The target is a transcription regulator PadR N-terminal domain-containing protein from the Terrabacteria group.

Target sequence: MARTMSEPTYFILAALLDGPSHGYGVIKLAEQESGGRVRLAVGTLYGALDRLAGAGLVELDREETVQGRPRRYYRITPAGREAVTAEAERMRQAARAVTRRISPRTAQA

Starting nanobody, numbered sequentially along the chain: QLQLVESGGGLVQAGGSMRLSCAASRNVEDLFVGWHRQAPGKQRELVAKIYRKFIDYADSVKGRFTISRDNTKNTVYLQMNSLKVEDTAVYYCAALSLEDLELYWGQGTQVTVSS

Predicted starting complex, target first:
């Protein structure tokens, strides 16, 4: 069975778990949390946010003006929170299949 | 990849009922699935959507249509009651894949409501 969520999508949603964020905030946190593997161009991020908003996983929280320019904040919805949480659990189970077998010291944690 | 096949459309008299089925080629439990419709000369519109316990309807069908899912059959249903002539359209099943953020469509099934 293939995975149900791409890594960029996972870290975009994860970046919104602690509250609303704007696009640059999401980009920065996704890169940090992925260990550098997820590096989003601004256009790619907003394309993904539009798709996720259409599916009801995120929504516009507010729009404000920063230095004369609009800044959009997005928040994760209950459906989005459930989607990312389900993927995190799937990955946890997959990781345990390996760590349980290759290190007895790891298996005790 | 993901294939969707609609069935159940046809001719029905106003006030009648009909159930559409959308069979998916893979598990529907974690899919974002929606029913859309397109009447002649009109834009395609979302009618109902389902993801796990989350369900939503267009105002024009709320109270008359019910979306549901049977995970053992990998099938999503649209129960349509109290049908009106204005419900006449081609009905499409669509699913969003979170793996690529692409929307996958079925071929459509015609629903014709006669007075």
């Amino acid at each position: 069975m293939a995975r149900t969520m791409s890594e960029p999508t996972y870290f975009i949603l994860a970046a919104l778990l602690d509250g609303p964020s704007h696009g640059y905030g999401v980009i920065k946190l996704a890169e940090q949390e992925s260990g550098g593997r997820v590096r989003l161009a601004v256009g790619t991020l907003y394309g993904a946010l539009d798709r996720l908003a259409g599916a009801g996983l995120v929504e516009l929280d507010r729009e404000e003006t920063v230095q004369g320019r609009p800044r959009r904040y997005y928040r994760i919805t209950p459906a989005g929170r459930e989607a990312v949480t389900a993927e995190a659990e799937r990955m946890r189970q997959a990781a345990r299949a390996v760590t349980r077998r290759i290190s007895p010291r790891t298996a005790q944690a | 990849q993901l294939q969707l096949v609609e069935s159940g459309g046809g001719l029905v008299q106003a006030g009648g009922s009909m159930r559409l089925s959308c069979a998916a080629s893979r598990n529907v439990e974690d899919l974002f699935v929606g029913w859309h419709r397109q009447a002649p000369g009109k834009q395609r519109e979302l009618v109902a959507k389902i993801y796990r316990k989350f369900i939503d309807y267009a105002d024009s069908v709320k109270g008359r249509f019910t979306i549901s899912r049977d995970n053992t059959k990998n099938t999503v249903y649209l129960q349509m009651n109290s049908l009106k002539v204005e419900d006449t359209a081609v009905y499409y099943c669509a699913a969003l894949s979170l793996e690529d953020l692409e929307l996958y469509w079925g071929q459509g099934t015609q629903v014709t409501v006669s007075s």

Every structure and effect described here comes from a computer model's assessment of the interface, not from measurement.

## Variant 1: two CDR3 leucines

What does L96G/L98V do to the starting design? It ranks far worse, so the start remains the baseline. Binder Leu96 rests on target Ala55, while binder Leu98 lies against target Met5 and Leu57 and forms a backbone hydrogen bond with Ser6. The variant has no reliable docked position. Shortening both side chains probably removes useful nonpolar surface, and glycine may also loosen the loop.

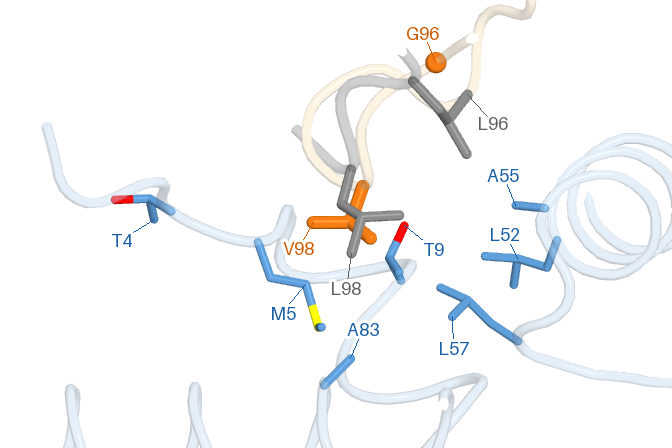
L96G/L98V near target Met5, Ala55 and Leu57, with old side chains in gray, new ones in orange and target residues in blue. In every panel, a dashed line is a polar contact in that particular model; the description keeps to bonds found in a majority of the models.

## Variant 2: aliphatic residues in CDR2

How does R52L/F54V fare? The pair is predicted to destabilize the complex greatly and is dropped. In the baseline, binder Arg52 forms a salt bridge with target Glu82, and binder Phe54 covers target Pro78, Ala79 and Glu82. Leucine cannot supply the charge, and valine spans less of that helix than a phenyl ring. Either loss could matter, but the variant's placement is too uncertain to show new contacts.

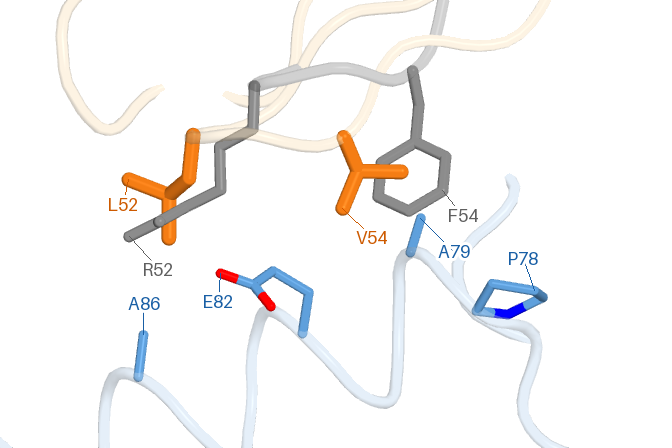
R52L/F54V beside target Pro78, Ala79, Glu82 and Ala86.

## Variant 3: positions 32 and 99

What follows from F32L/E99N? This variant ranks better and becomes the baseline. Binder Phe32 touches target Leu57, whereas Leu32 reaches both Leu57 and Ala55. Binder Glu99 leans on target Arg3, while Asn99 only grazes the target loop from Arg3 to Ser6. Leucine may fit the small nonpolar patch more neatly, or the loop may prefer a neutral neighbor; the two effects cannot be separated.

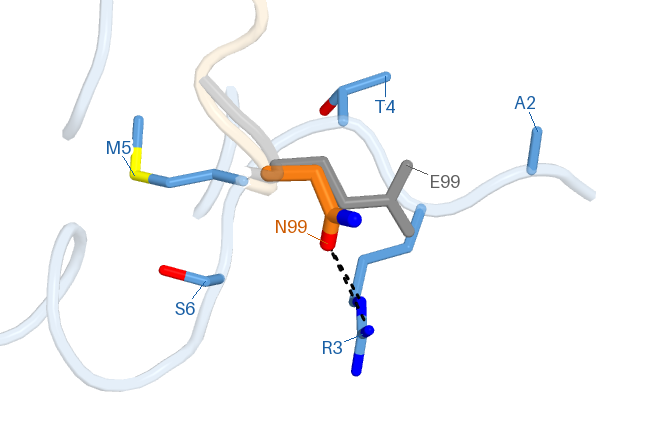
E99N alongside the target stretch from Ala2 to Ser6.

## Variant 4: positions 54 and 102

Does F54R/E102W help or hurt? It ranks far below the baseline and is set aside. Binder Phe54 gives up its ring on target Pro78, Ala79 and Glu82, and binder Glu102 loses the charge that pairs with target Arg51. Arginine could in principle pair with target Glu82, but no dependable binding arrangement emerges. A possible charge pair seems a poor trade for two existing interactions.

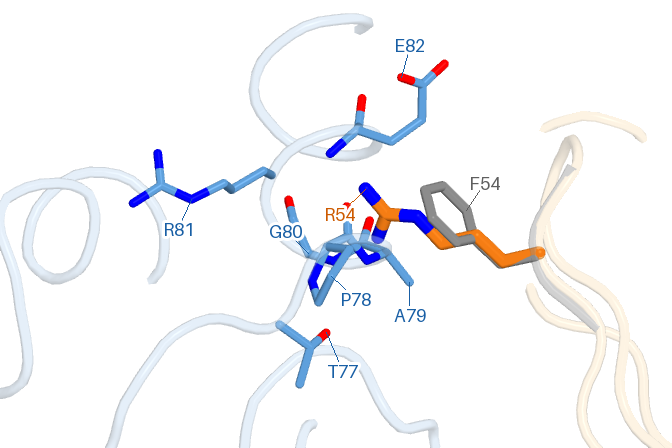
F54R, with the variant laid onto the baseline pose, near target Pro78, Ala79 and Glu82.

## Variant 5: smaller side chains

What is the effect of L32V/R52G? The ranking is essentially unchanged, and the baseline stays. Binder Val32 keeps target Ala55 but lets go of Leu57, and binder Gly52 has no lasting contact in place of the salt bridge to target Glu82. Elsewhere, binder Asp30 meets target Thr4 and binder Lys49 meets target Ala55, which may offset the losses.

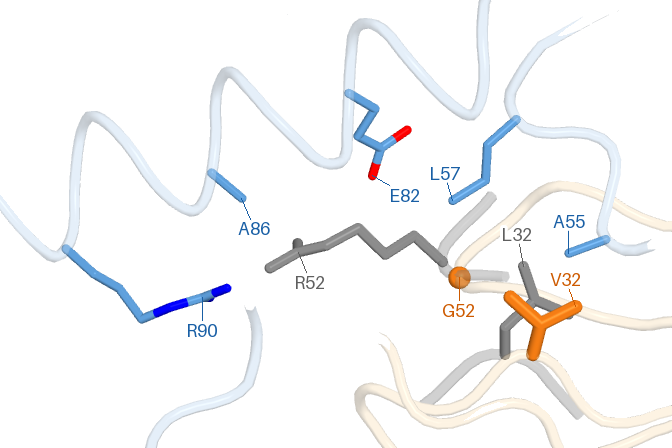
L32V/R52G with target Ala55, Leu57, Glu82 and Ala86.

## Variant 6: positions 51 and 99

How does the complex respond to Y51W/N99V? Strong destabilization is predicted, and neither mutation is kept. Binder Tyr51 sits against target Glu82 and Ala83, while binder Asn99 brushes the target's N-terminal loop. The model cannot place the variant with confidence. Tryptophan may be too bulky against the helix, or branched valine may disturb the CDR3 backbone.

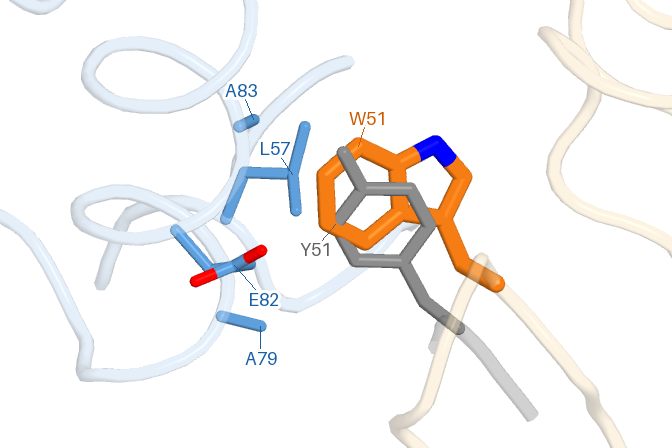
Y51W among target Leu57, Ala79, Glu82 and Ala83.

## Variant 7: two isoleucines

Where does R52I/L101I rank? It comes out far worse, leaving the baseline in place. Binder Leu101 nestles against target Ala48, Arg51 and Leu52, and its backbone hydrogen-bonds to that arginine. Isoleucine branches closer to the backbone and may fit this helical surface poorly. Binder position 52 also loses the charge that pairs with target Glu82, and with no settled pose the cause remains open.

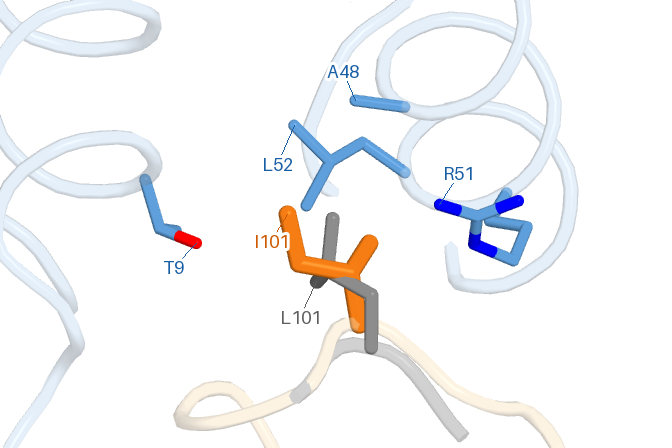
L101I near target Thr9, Ala48, Arg51 and Leu52.

## Variant 8: an isomer at position 98

What does L98I do alone? It is predicted to destabilize the complex severely and is discarded. Binder Leu98 combines side-chain contacts to target Met5 and Leu57 with a backbone hydrogen bond to Ser6, whereas the Ile98 variant finds no convincing pose. The two residues match in size and are similarly hydrophobic, so shape is the likely issue: moving the branch may spoil the fit or the backbone pairing.

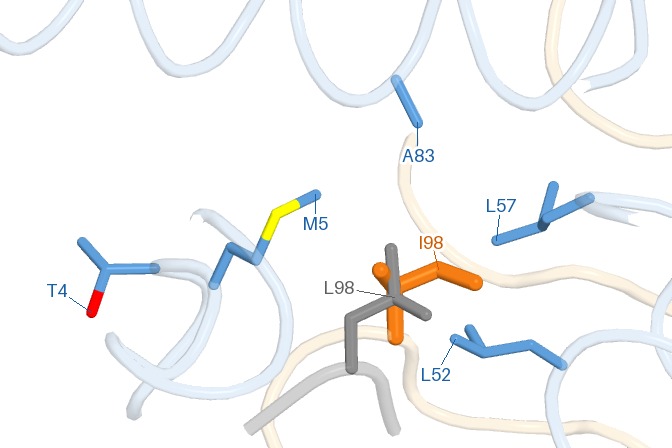
L98I surrounded by target Thr4, Met5, Leu52, Leu57 and Ala83.

## Variant 9: positions 49 and 99

What comes of K49N/N99E? The variant ranks much worse and is not carried forward. Binder Lys49 only skims target Gly54, Ala55 and Gly56, and binder Asn99 is just as lightly engaged with target Arg3 to Ser6. Such faint contacts do not explain so large a drop, and the variant offers no trustworthy pose for comparison.

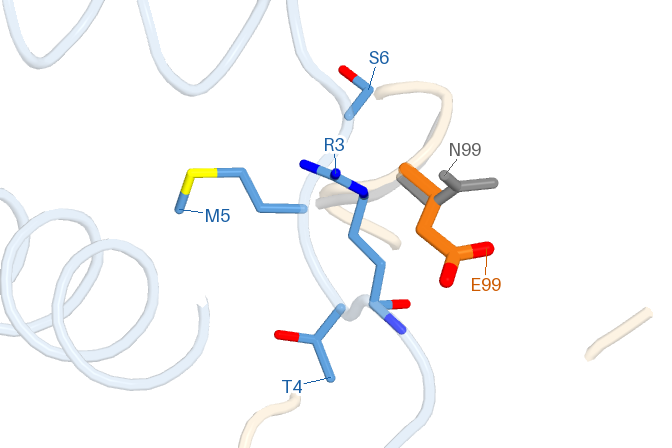
N99E next to target Arg3, Thr4, Met5 and Ser6.

## Variant 10: positions 32 and 53

How does L32V/K53E compare? It is predicted to stabilize the complex and becomes the new baseline. Binder Val32 retains target Ala55 and loses Leu57, while binder Asp30 gains target Thr4 and binder Leu96 gains target Arg51. Binder Lys53 has no persistent contact, and Glu53 lies near target Glu82, a normally unfavorable meeting of like charges. The gain may therefore come from adjustments across the interface, with neither mutation clearly responsible.

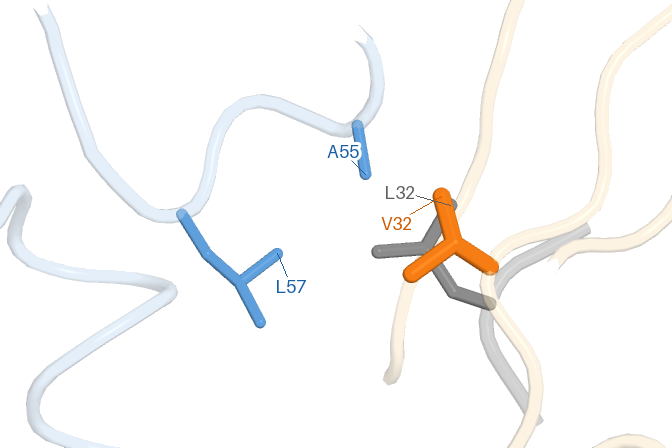
L32V beside target Ala55 and Leu57.

## Variant 11: polar residues in CDR3

What happens with N99E/L101Q? It ranks far worse, so both mutations are dropped. In the current baseline, binder Asn99 shares a backbone hydrogen bond with target Thr4. Binder Leu101 contacts target Ala48 and Leu52 and bonds through its backbone to Arg51. The variant's docking is unresolved. Polar glutamine plausibly suits the nonpolar patch poorly, although glutamate at binder position 99 may contribute too.

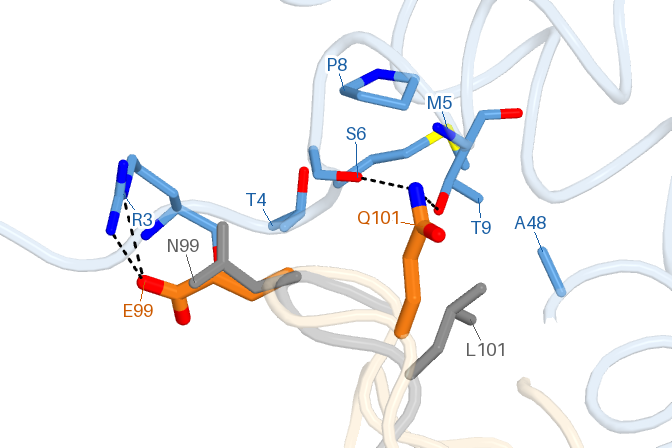
N99E/L101Q with target Arg3 to Ser6, Pro8, Thr9 and Ala48.

## Variant 12: glycine at position 52

What does R52G do by itself? The prediction is a large destabilization, and the baseline keeps its arginine. Binder Arg52 now rests against target Glu82 without a salt bridge. Gly52 holds no contact, and binder Glu53 is no longer close to target Glu82. The same mutation is tolerated in variant 5, which has Lys53, so the arginine may matter here partly by balancing the two nearby acids.

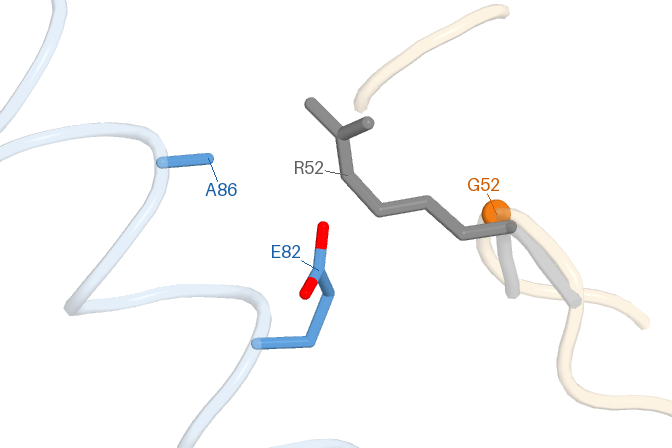
R52G near target Glu82 and Ala86.

## Variant 13: leucine at position 49

How does K49L affect the ranking? The variant ranks better and takes over as the baseline. Binder Lys49 hydrogen-bonds to the backbone of target Gly54, whereas Leu49 settles on target Ala79, a nonpolar match that plausibly drives the gain.

The surrounding contacts shift as well. Binder Val32 moves from target Ala55 to Leu57, and binder Leu96 picks up target Leu52 and Ala55. Binder Arg52 and Glu53 both leave target Glu82, which may relieve the repulsion between the acids.

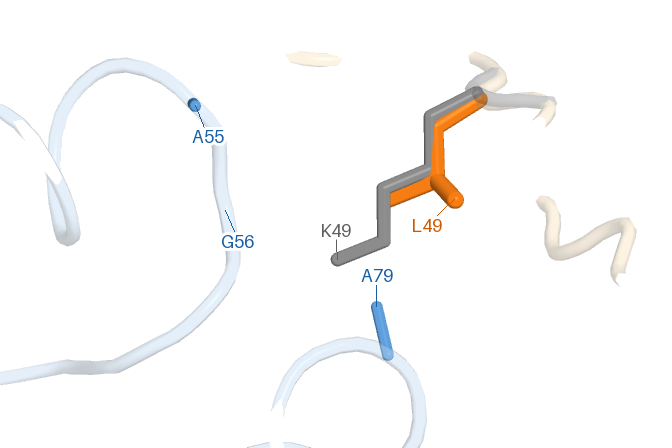
K49L, with the old binder laid onto the new pose, near target Ala55, Gly56 and Ala79.

## Variant 14: glycine and proline

What does R52G/D100P bring? It is predicted to stabilize the complex, and both mutations join the baseline. By now binder Arg52 merely grazes target Thr4, so removing it probably costs less than in variant 12. Binder Gly52 has no sustained target contact, nor does position 100 before or after.

Binder Leu96 trades target Leu52 for Arg51 and Leu57, binder Asn99 gains target Met5, and binder Asp30 leaves target Thr4. Proline may hold CDR3 in a useful shape, though it is not tested alone.

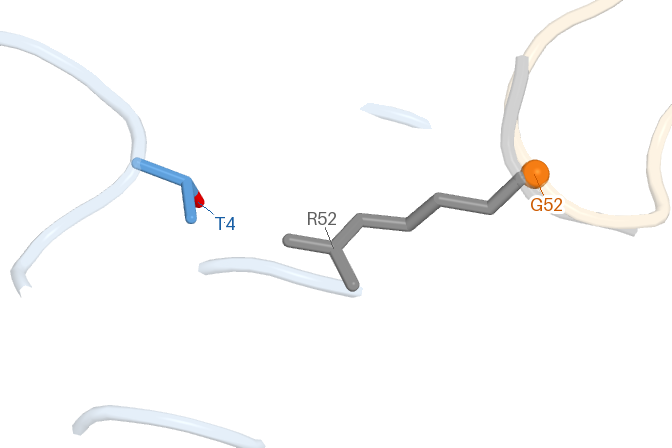
R52G shown with target Thr4.

## Variant 15: two charged residues

How does L31D/F54K turn out? It ranks far worse and is left behind. Binder Phe54 spans target Pro78, Ala79 and Glu82, while Lys54 hardly reaches Glu82 despite its opposite charge. Binder Leu31 has no regular partner, and Asp31 only brushes target Arg3. The backbone bond from binder Leu101 to target Arg51 also disappears. The lost ring is a likely cause, although the mutations are not separated.

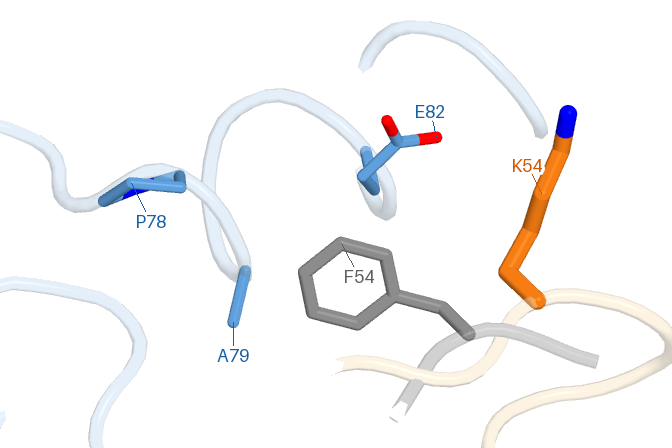
F54K beside target Pro78, Ala79 and Glu82.

## Variant 16: moving a ring

What results when L49F/F54V moves the phenyl ring within CDR2? The complex is predicted to be much less stable, so the baseline stands. Binder Phe49 keeps target Ala79 and adds Glu82, but binder Val54 retains only target Glu82, losing Pro78 and Ala79. Binder His36 and Leu46 also gain contacts with target Ala55 and Gly56, respectively. These additions apparently cannot replace the coverage from binder Phe54, or Phe49 may itself fit poorly.

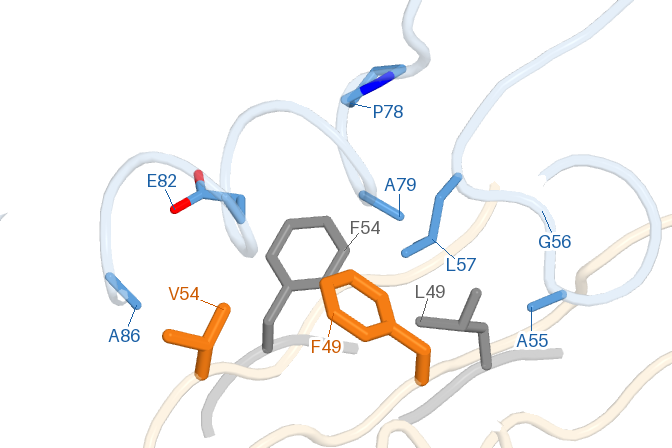
L49F/F54V with target Ala55, Gly56, Pro78, Ala79 and Glu82.

## Variant 17: rings in place of leucines

Where does L49F/L98H land? It ranks far worse, and the baseline is retained. Binder Leu49 contacts target Ala79, and binder Leu98 holds target Met5 while pairing with the backbone of Ser6. No clear binding mode emerges for the variant. A flat, polar histidine probably suits position 98 poorly, given that even isoleucine is disfavored there, but L49F may share the blame.

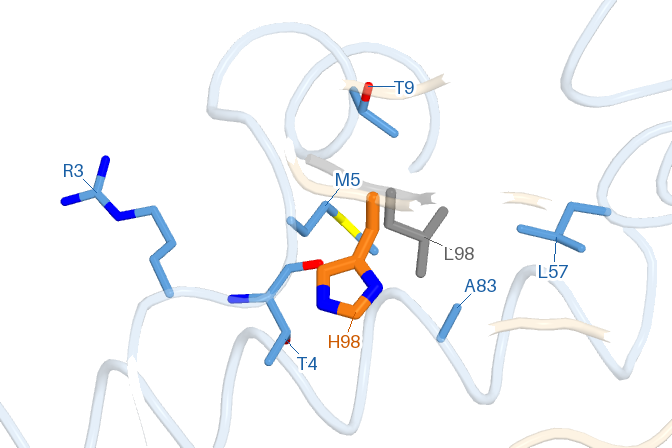
L98H, with the variant laid onto the baseline pose, near target Thr4, Met5, Leu57 and Ala83.

## What the predictions favor

The best design overall is variant 14, which carries F32V/K49L/R52G/K53E/E99N/D100P. It ranks far better than the start, and its interface is predicted with confidence.

Final sequence: QLQLVESGGGLVQAGGSMRLSCAASRNVEDLVVGWHRQAPGKQRELVALIYGEFIDYADSVKGRFTISRDNTKNTVYLQMNSLKVEDTAVYYCAALSLNPLELYWGQGTQVTVSS

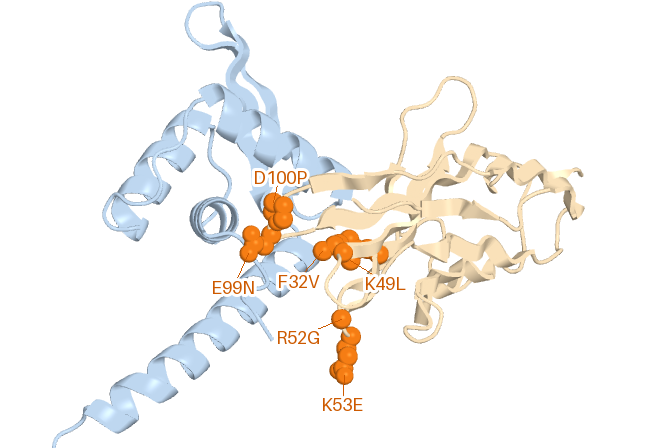
The whole final complex, with the target in pale blue, the binder in pale orange and side chains that differ from the start as orange spheres.

The predictions favor a mostly nonpolar interface led by the CDR3 leucines. Binder Leu96, Leu101 and Leu103 together cover target Ala48, Arg51, Leu52, Gly54, Ala55 and Leu57. Binder Leu98 and the small, neutral Asn99 engage the target loop at Met5 and Ser6. Hydrogen bonds from the binder backbone link Leu98 to target Ser6 and Leu101 to target Arg51.

On the target helix spanning Pro78 to Ala83, the favored binder residues are aromatic Phe54 and Tyr51 and aliphatic Leu49. A compact aliphatic side chain at binder position 32 suits target Leu57. Binder Gly52 and Pro100 make no steady contacts, and the value of an arginine at position 52 depends on its neighbors and the pose.

The clearest mutation to avoid is L98I, which is strongly disfavored on its own. Every variant that replaces binder Phe54 or Leu101 also ranks far worse, as do those carrying Y51W, L96G or E102W, although each includes a second mutation. Overall, the predictions favor preserving these side-chain shapes and backbone bonds over trading nonpolar contacts for possible charge pairs.